Minibinder variants against a bacterial DUF3168 domain-containing protein

The site on this bacterial DUF3168 domain-containing protein poses a problem of mixed chemistry. Its strands and loops present nonpolar side chains among arginines, lysines and a glutamate, so a binder has to cover greasy surface while accommodating charges that are costly to remove from water.

Target sequence: MAKIKEILEQSGHPAARLVWKVKKGQEKPATYYTFQRITRQPALVADDEVKEEAETYLVRIITKCDFEALVDKTVKNLRAAGYGVTSVDQESYEEATGYWIVPITTQIIKE

Starting sequence of the 67-residue minibinder: YRSVEELYKNPDFKEIVKEFYYGPSDNYEYLFQLFRDRGLLKSYRSFEDIAWQGFRLLEAEEAKENQ

All structures here are computed models, and the effects on binding are predicted from them rather than measured. Mutations are always in the binder, and each variant is compared with the parent sequence, meaning the best design up to that point.

1. Phe55Ile replaces an aromatic ring in helix 4 that rests against target Val19. With this mutation, the binder is predicted to grip the target worse, and the parent sequence stands. Ile55 still meets Val19, but binder Glu48 loses its contacts with target Gln36 and Arg37, and binder Arg56 comes close to the like charge of target Lys28. The smaller, branched side chain may seat the helix less well.

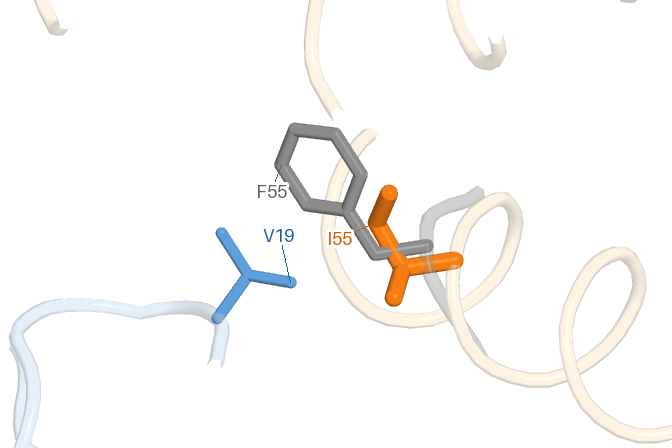
Close-up of Phe55Ile beside target Val19, with the old side chain in gray, the new one in orange and the target in blue. Throughout, dashed lines are the polar contacts of just the one model drawn; the text follows the consensus of the predictions, so the two can differ.

2. Glu48Met alters a helix 4 residue that forms a salt bridge with target Arg17, lies against target Leu18 and Gln36, and hydrogen-bonds to the backbone of target Arg37. The variant, modelled in complex with the target, is seemingly a weaker binder and is set aside. Methionine preserves the packing against Leu18 and Gln36 but makes neither polar interaction, which suggests that the carboxylate contributes more than bulk.

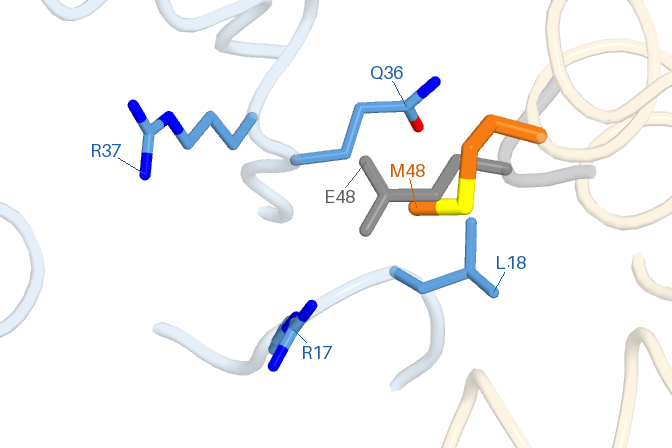
Glu48Met with target Arg17, Leu18, Gln36 and Arg37.

3. Leu34Gln changes a helix 3 residue that has no persistent contact with the target. The mutation is classified by prediction as affinity-enhancing and enters the parent sequence. Gln34 also stays off the target, and a hydrogen bond from binder Tyr44 to target Arg17 disappears, so the contacts do not explain the gain.

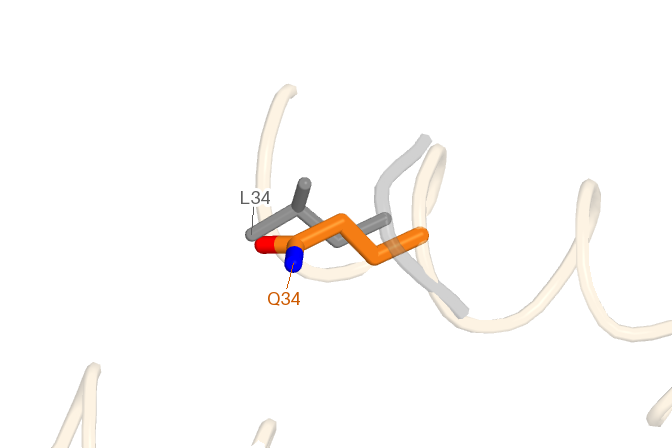
Leu34Gln, with no target residue near enough to be drawn.

4. Phe20Asp+Ala63Trp changes two positions. Phe20, in helix 2, lies against target Lys21 and makes a backbone hydrogen bond to it, while Ala63, in helix 4, touches target Thr97. With both mutations, the binder is predicted to grip far worse, and neither is kept. The model cannot place the binder reliably, so no new contacts can be described. Loss of the ring, crowding by tryptophan or both could be responsible.

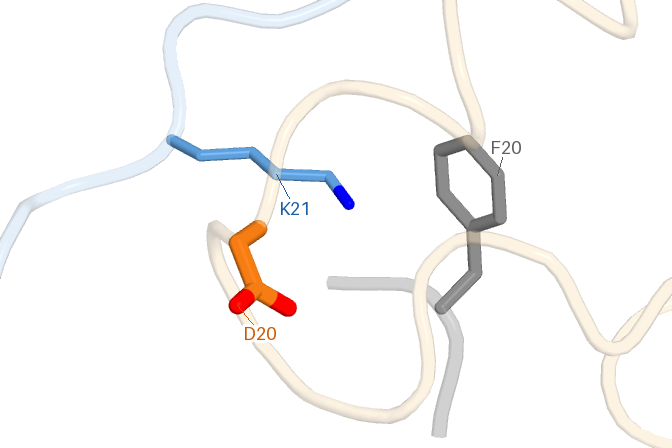
Phe20Asp near target Lys21, with the variant laid onto the pose of the parent sequence.

5. Arg56Asn shortens a helix 4 residue that hydrogen-bonds to target Tyr32 and forms a salt bridge with target Glu94. The modelled variant appears to be a much weaker binder and is discarded. Its bound arrangement is uncertain. Asparagine has neither the charge nor the reach of arginine and probably cannot serve these partners, which points to Arg56 as an anchor.

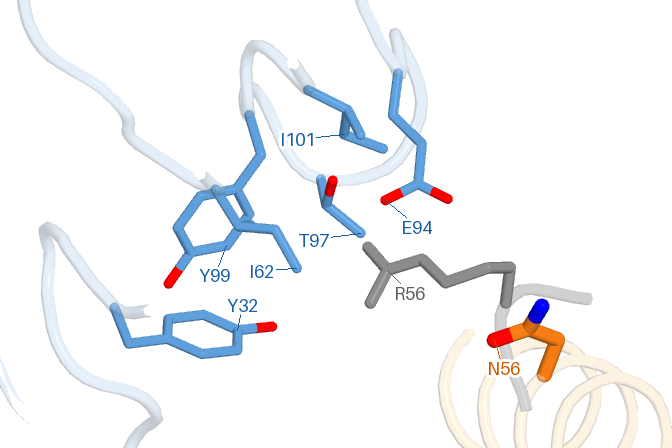
Arg56Asn with nearby target residues, including Tyr32, Glu94 and Tyr99.

6. Phe55Leu puts an aliphatic side chain in place of the ring that meets target Val19. The predicted classification is strongly affinity-reducing, and phenylalanine stays. Leu55 still reaches Val19, but binder Glu48 no longer touches target Leu18, and binder Arg56 again approaches target Lys28. As with isoleucine, hydrophobicity alone seems insufficient, and the size or flat shape of the ring may matter.

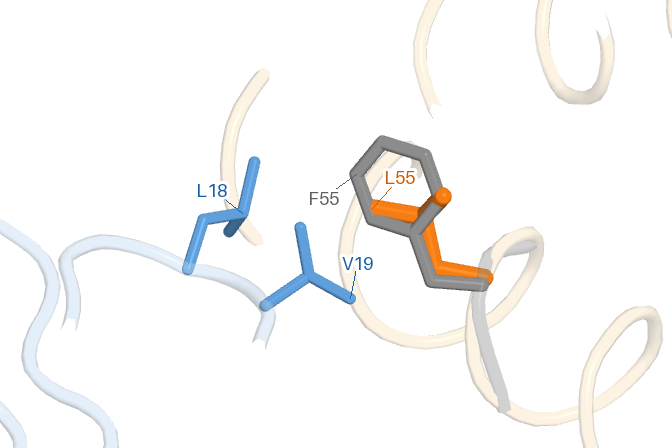
Phe55Leu with target Leu18 and Val19.

7. Lys18Arg+Ala60Ile combines a change in helix 2, where Lys18 has no lasting target contact, with one in helix 4, where Ala60 only grazes target Ala96 and Thr97. With this pair, the binder is expected to grip better, and both mutations are carried forward. Binder Arg18 remains unengaged, whereas Ile60 settles against target Glu94 and Ala96. The added packing is a plausible cause, although neither mutation is tested alone.

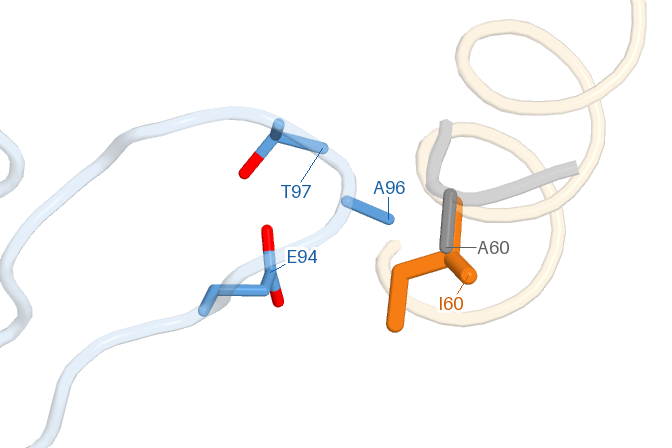
Ala60Ile with target Glu94, Ala96 and Thr97.

8. Phe20Asp, now on its own, removes the helix 2 ring that lies along target Lys21. In the modelled complex this variant is seemingly a far weaker binder, and it is not retained. Asp20 keeps the backbone hydrogen bond and gains a salt bridge to Lys21, but binder Gly23 and Asp26 lose their bonds to that lysine, and binder Tyr28 loses its hydrogen bond to the backbone of target Arg17. The new charge pair apparently comes at the cost of a wider network that the ring helps organize.

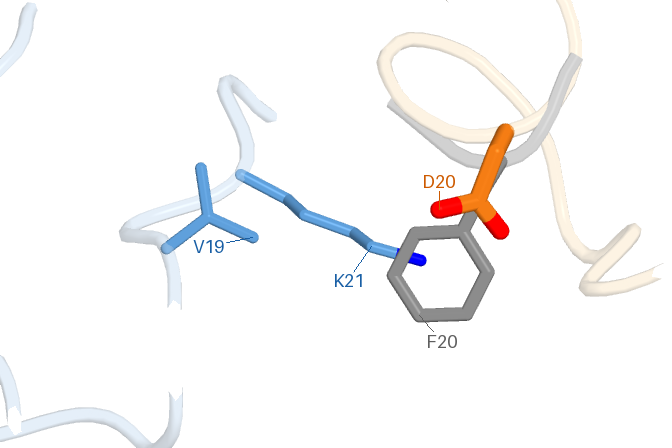
Phe20Asp with target Val19 and Lys21.

9. Glu48Tyr replaces the carboxylate paired with target Arg17, on a side chain that also touches target Leu18 and Gln36. The mutation is computed to be affinity-reducing and is left out. Tyr48 keeps that packing and hydrogen-bonds to Arg17, while binder Trp52 gains contact with target Thr34 and Ile62. These gains apparently do not make up for the salt bridge, which methionine also lacks.

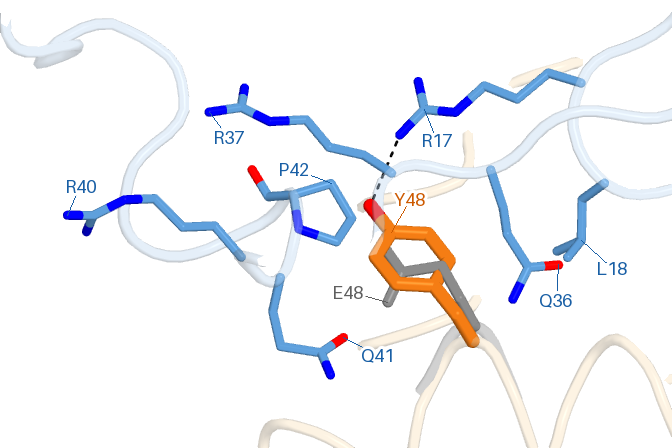
Glu48Tyr with surrounding target residues, including Arg17, Leu18, Gln36 and Arg37.

10. Ile60Tyr introduces a ring where isoleucine in helix 4 fits against target Glu94 and Ala96. With it, the binder is predicted to grip the target far worse, so Ile60 remains. Tyr60 touches Ala96 but no longer Glu94. The long, rigid side chain may fit this spot poorly, though the small change in contacts does not fully account for so large a drop.

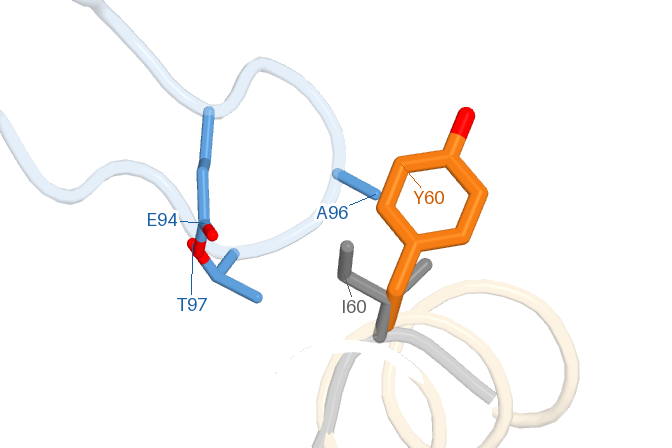
Ile60Tyr with target Glu94, Ala96 and Thr97.

11. Leu40Phe enlarges a binder loop residue that makes no regular contact with the target. The variant, modelled in complex, is seemingly a stronger binder and becomes the parent sequence. Phe40 does not engage the target either, but a hydrogen bond appears between binder Asp49 and target Gln36. The benefit is presumably indirect, perhaps through internal packing that positions helix 4.

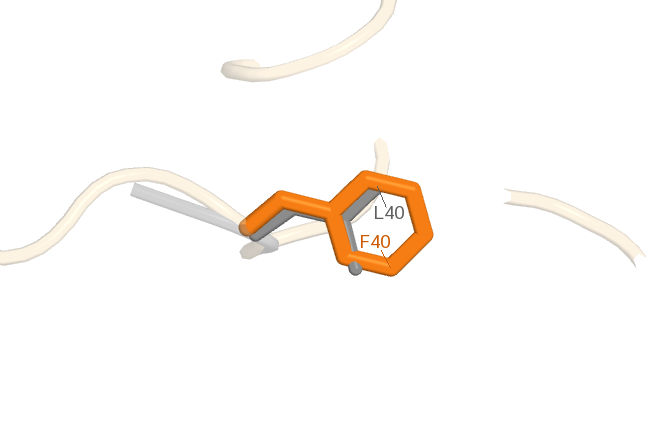
Leu40Phe, with no target residue close enough to be shown.

12. Glu48Tyr is applied to the parent sequence that now carries Phe40, in which Glu48 still pairs with target Arg17 and touches target Leu18 and Gln36. The predicted classification is strongly affinity-reducing, and glutamate is kept. Tyr48 again hydrogen-bonds to Arg17 and meets Leu18, but both it and binder Asp49 lose contact with Gln36, and binder Arg56 nears target Lys28. These further changes may explain why giving up the salt bridge costs more in this background.

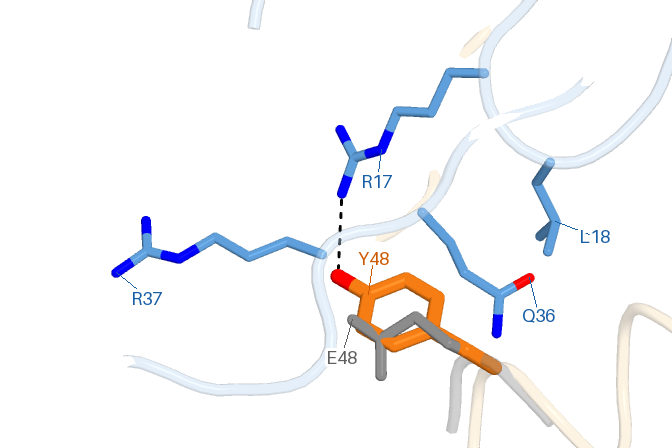
Glu48Tyr with target Arg17, Leu18, Gln36 and Arg37.

13. Glu59Gln neutralizes a helix 4 residue that lies against target Lys28 and forms a salt bridge with it. With this mutation, the binder is predicted to grip about the same, and the parent sequence is unchanged. Gln59 hydrogen-bonds to Lys28, binder Tyr21 gains contact with target Lys21, and binder Asp49 loses its bond to target Gln36. A neutral polar partner seems adequate for Lys28.

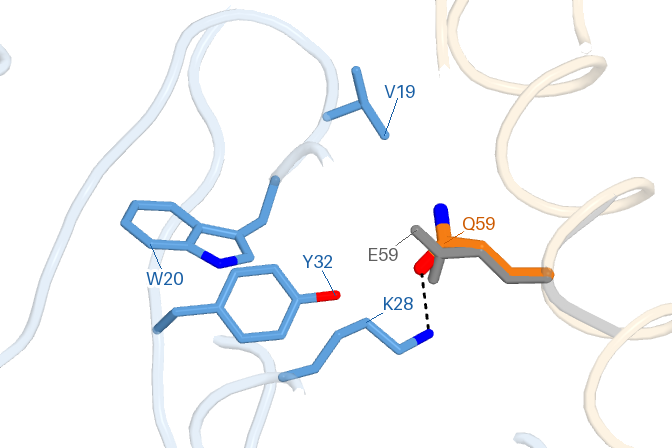
Glu59Gln with target Val19, Trp20, Lys28 and Tyr32.

14. Ala51Lys+Phe55Val alters helix 4 where Ala51 brushes target Leu18 and Phe55 rests on target Val19. The modelled variant looks to be a far weaker binder and is dropped. Lys51 lies against Leu18 and Val55 still meets Val19, but binder Tyr21 parts from Val19 and binder Tyr28 from target Arg17. Binder Arg56 approaches target Lys28, as with the other replacements of Phe55. Loss of the ring plausibly contributes, but its effect cannot be separated from that of the lysine.

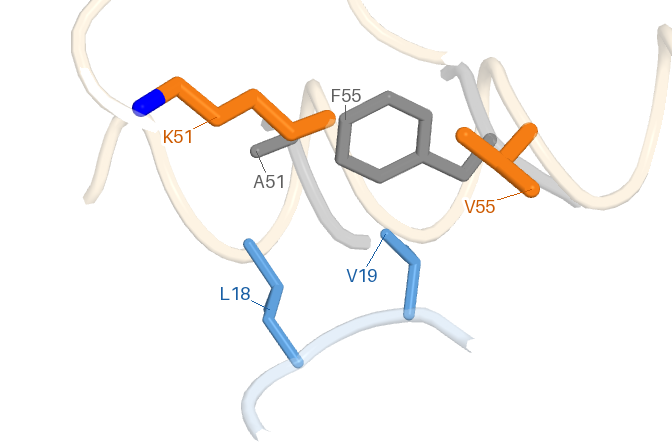
Ala51Lys+Phe55Val with target Leu18 and Val19.

15. Asp26Tyr+Ile60Lys replaces a loop residue that forms a salt bridge with target Lys21 and the helix 4 residue that sits against target Glu94 and Ala96. The pair is classified by prediction as affinity-reducing and is not adopted. Tyr26 leans on target Ala16 and Lys21 and hydrogen-bonds to the target backbone at Val19 and Lys21. Lys60 keeps the neighbours of isoleucine without forming a salt bridge to Glu94, and binder Lys64 loses contact with Ala96. From this variant alone, either mutation could be the cause.

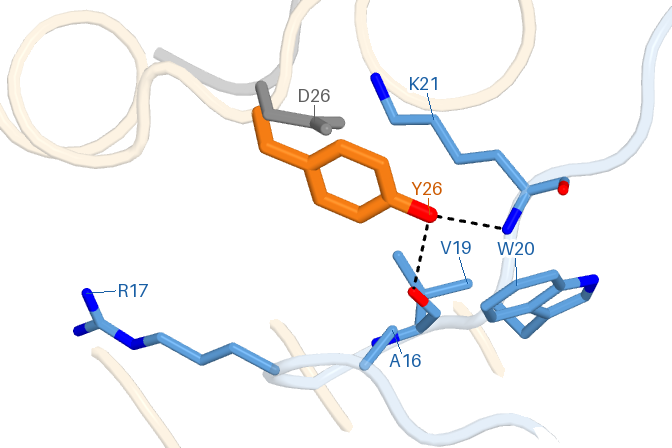
Asp26Tyr with target Ala16, Arg17, Val19, Trp20 and Lys21.

16. Asp26Tyr alone removes the loop carboxylate paired with target Lys21. With it, the binder is expected to grip about the same, and the parent sequence keeps aspartate. Tyr26 lies against Lys21 and hydrogen-bonds to its backbone, which may offset the lost salt bridge. By inference, the decline in the preceding variant owes more to Ile60Lys, perhaps because it brings an unpaired charge to a packing position.

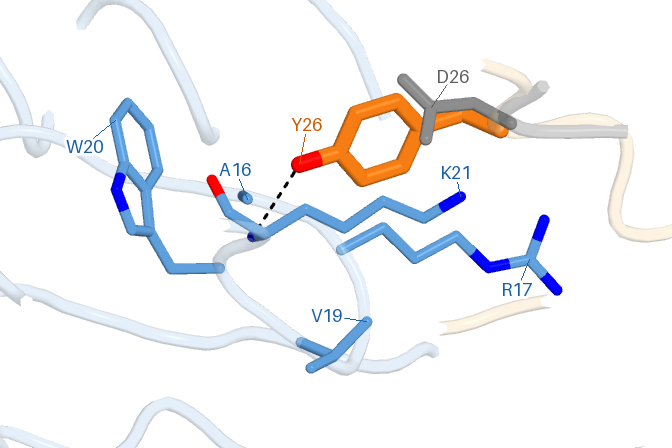
Asp26Tyr beside target Lys21, with target Ala16, Arg17, Val19 and Trp20 also drawn.

17. Ala51Tyr+Glu59Gln changes the small helix 4 residue that skims target Leu18, together with the glutamate paired with target Lys28. The variant is predicted to be a far weaker binder, and the parent sequence stands. No dependable bound arrangement emerges. Since Glu59Gln alone makes little difference, the likelier cause is tyrosine at position 51, which may be too bulky for the space beside Leu18.

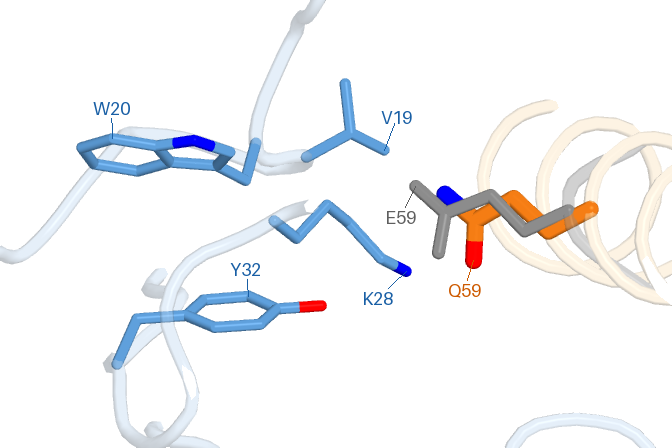
Glu59Gln beside target Lys28, with target Val19, Trp20 and Tyr32 also drawn.

The best design overall carries Lys18Arg+Leu34Gln+Leu40Phe+Ala60Ile. It is predicted to bind far better than the starting sequence, and its interface is modelled with confidence.

Final sequence: YRSVEELYKNPDFKEIVREFYYGPSDNYEYLFQQFRDRGFLKSYRSFEDIAWQGFRLLEIEEAKENQ

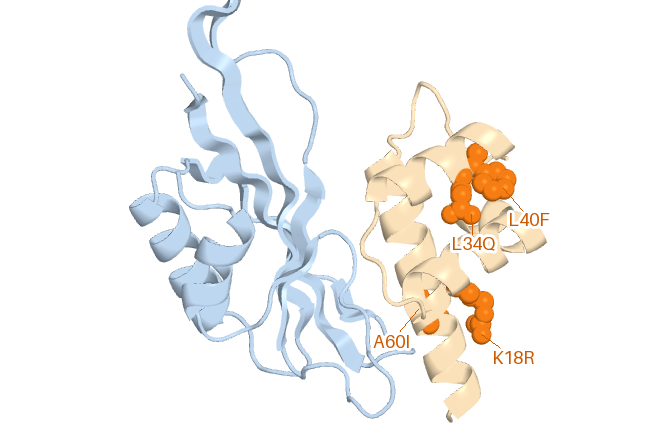
The whole final complex, with the target in pale blue, the binder in pale orange and the side chains that differ from the start as orange spheres.

Against this target, the predictions favor a binder whose helix 4 combines matched charges with closely fitted nonpolar side chains. The favored charges are Glu48, facing target Arg17, and Arg56, reaching target Tyr32 and Glu94. The favored packing residues are the aromatic Phe55 on target Val19 and the branched Ile60 against target Glu94 and Ala96, probably with a small residue at position 51. Outside that helix, Phe20 is preferred to aspartate beside target Lys21, which binder Gly23 and Ser25 also hold through backbone hydrogen bonds. Binder Trp52 lies against target Leu18, Thr34, Arg60 and Ile62, and binder Tyr21 and Tyr28 cover the target from Arg17 to Val19, but these positions are not varied, so their requirements are untested.

The salt bridges made by binder Asp26 and Glu59 appear replaceable, since tyrosine and glutamine, respectively, still engage the same target lysines. Away from the interface, the predictions favor Gln34 and Phe40 in the binder, for reasons the contacts leave unclear. They disfavor neutral replacements at binder positions 48 and 56, aliphatic substitutes for Phe55, tyrosine and probably lysine at position 60, and probably bulk at position 51. A new contact, even a salt bridge, is not expected to strengthen binding if it displaces the network around it.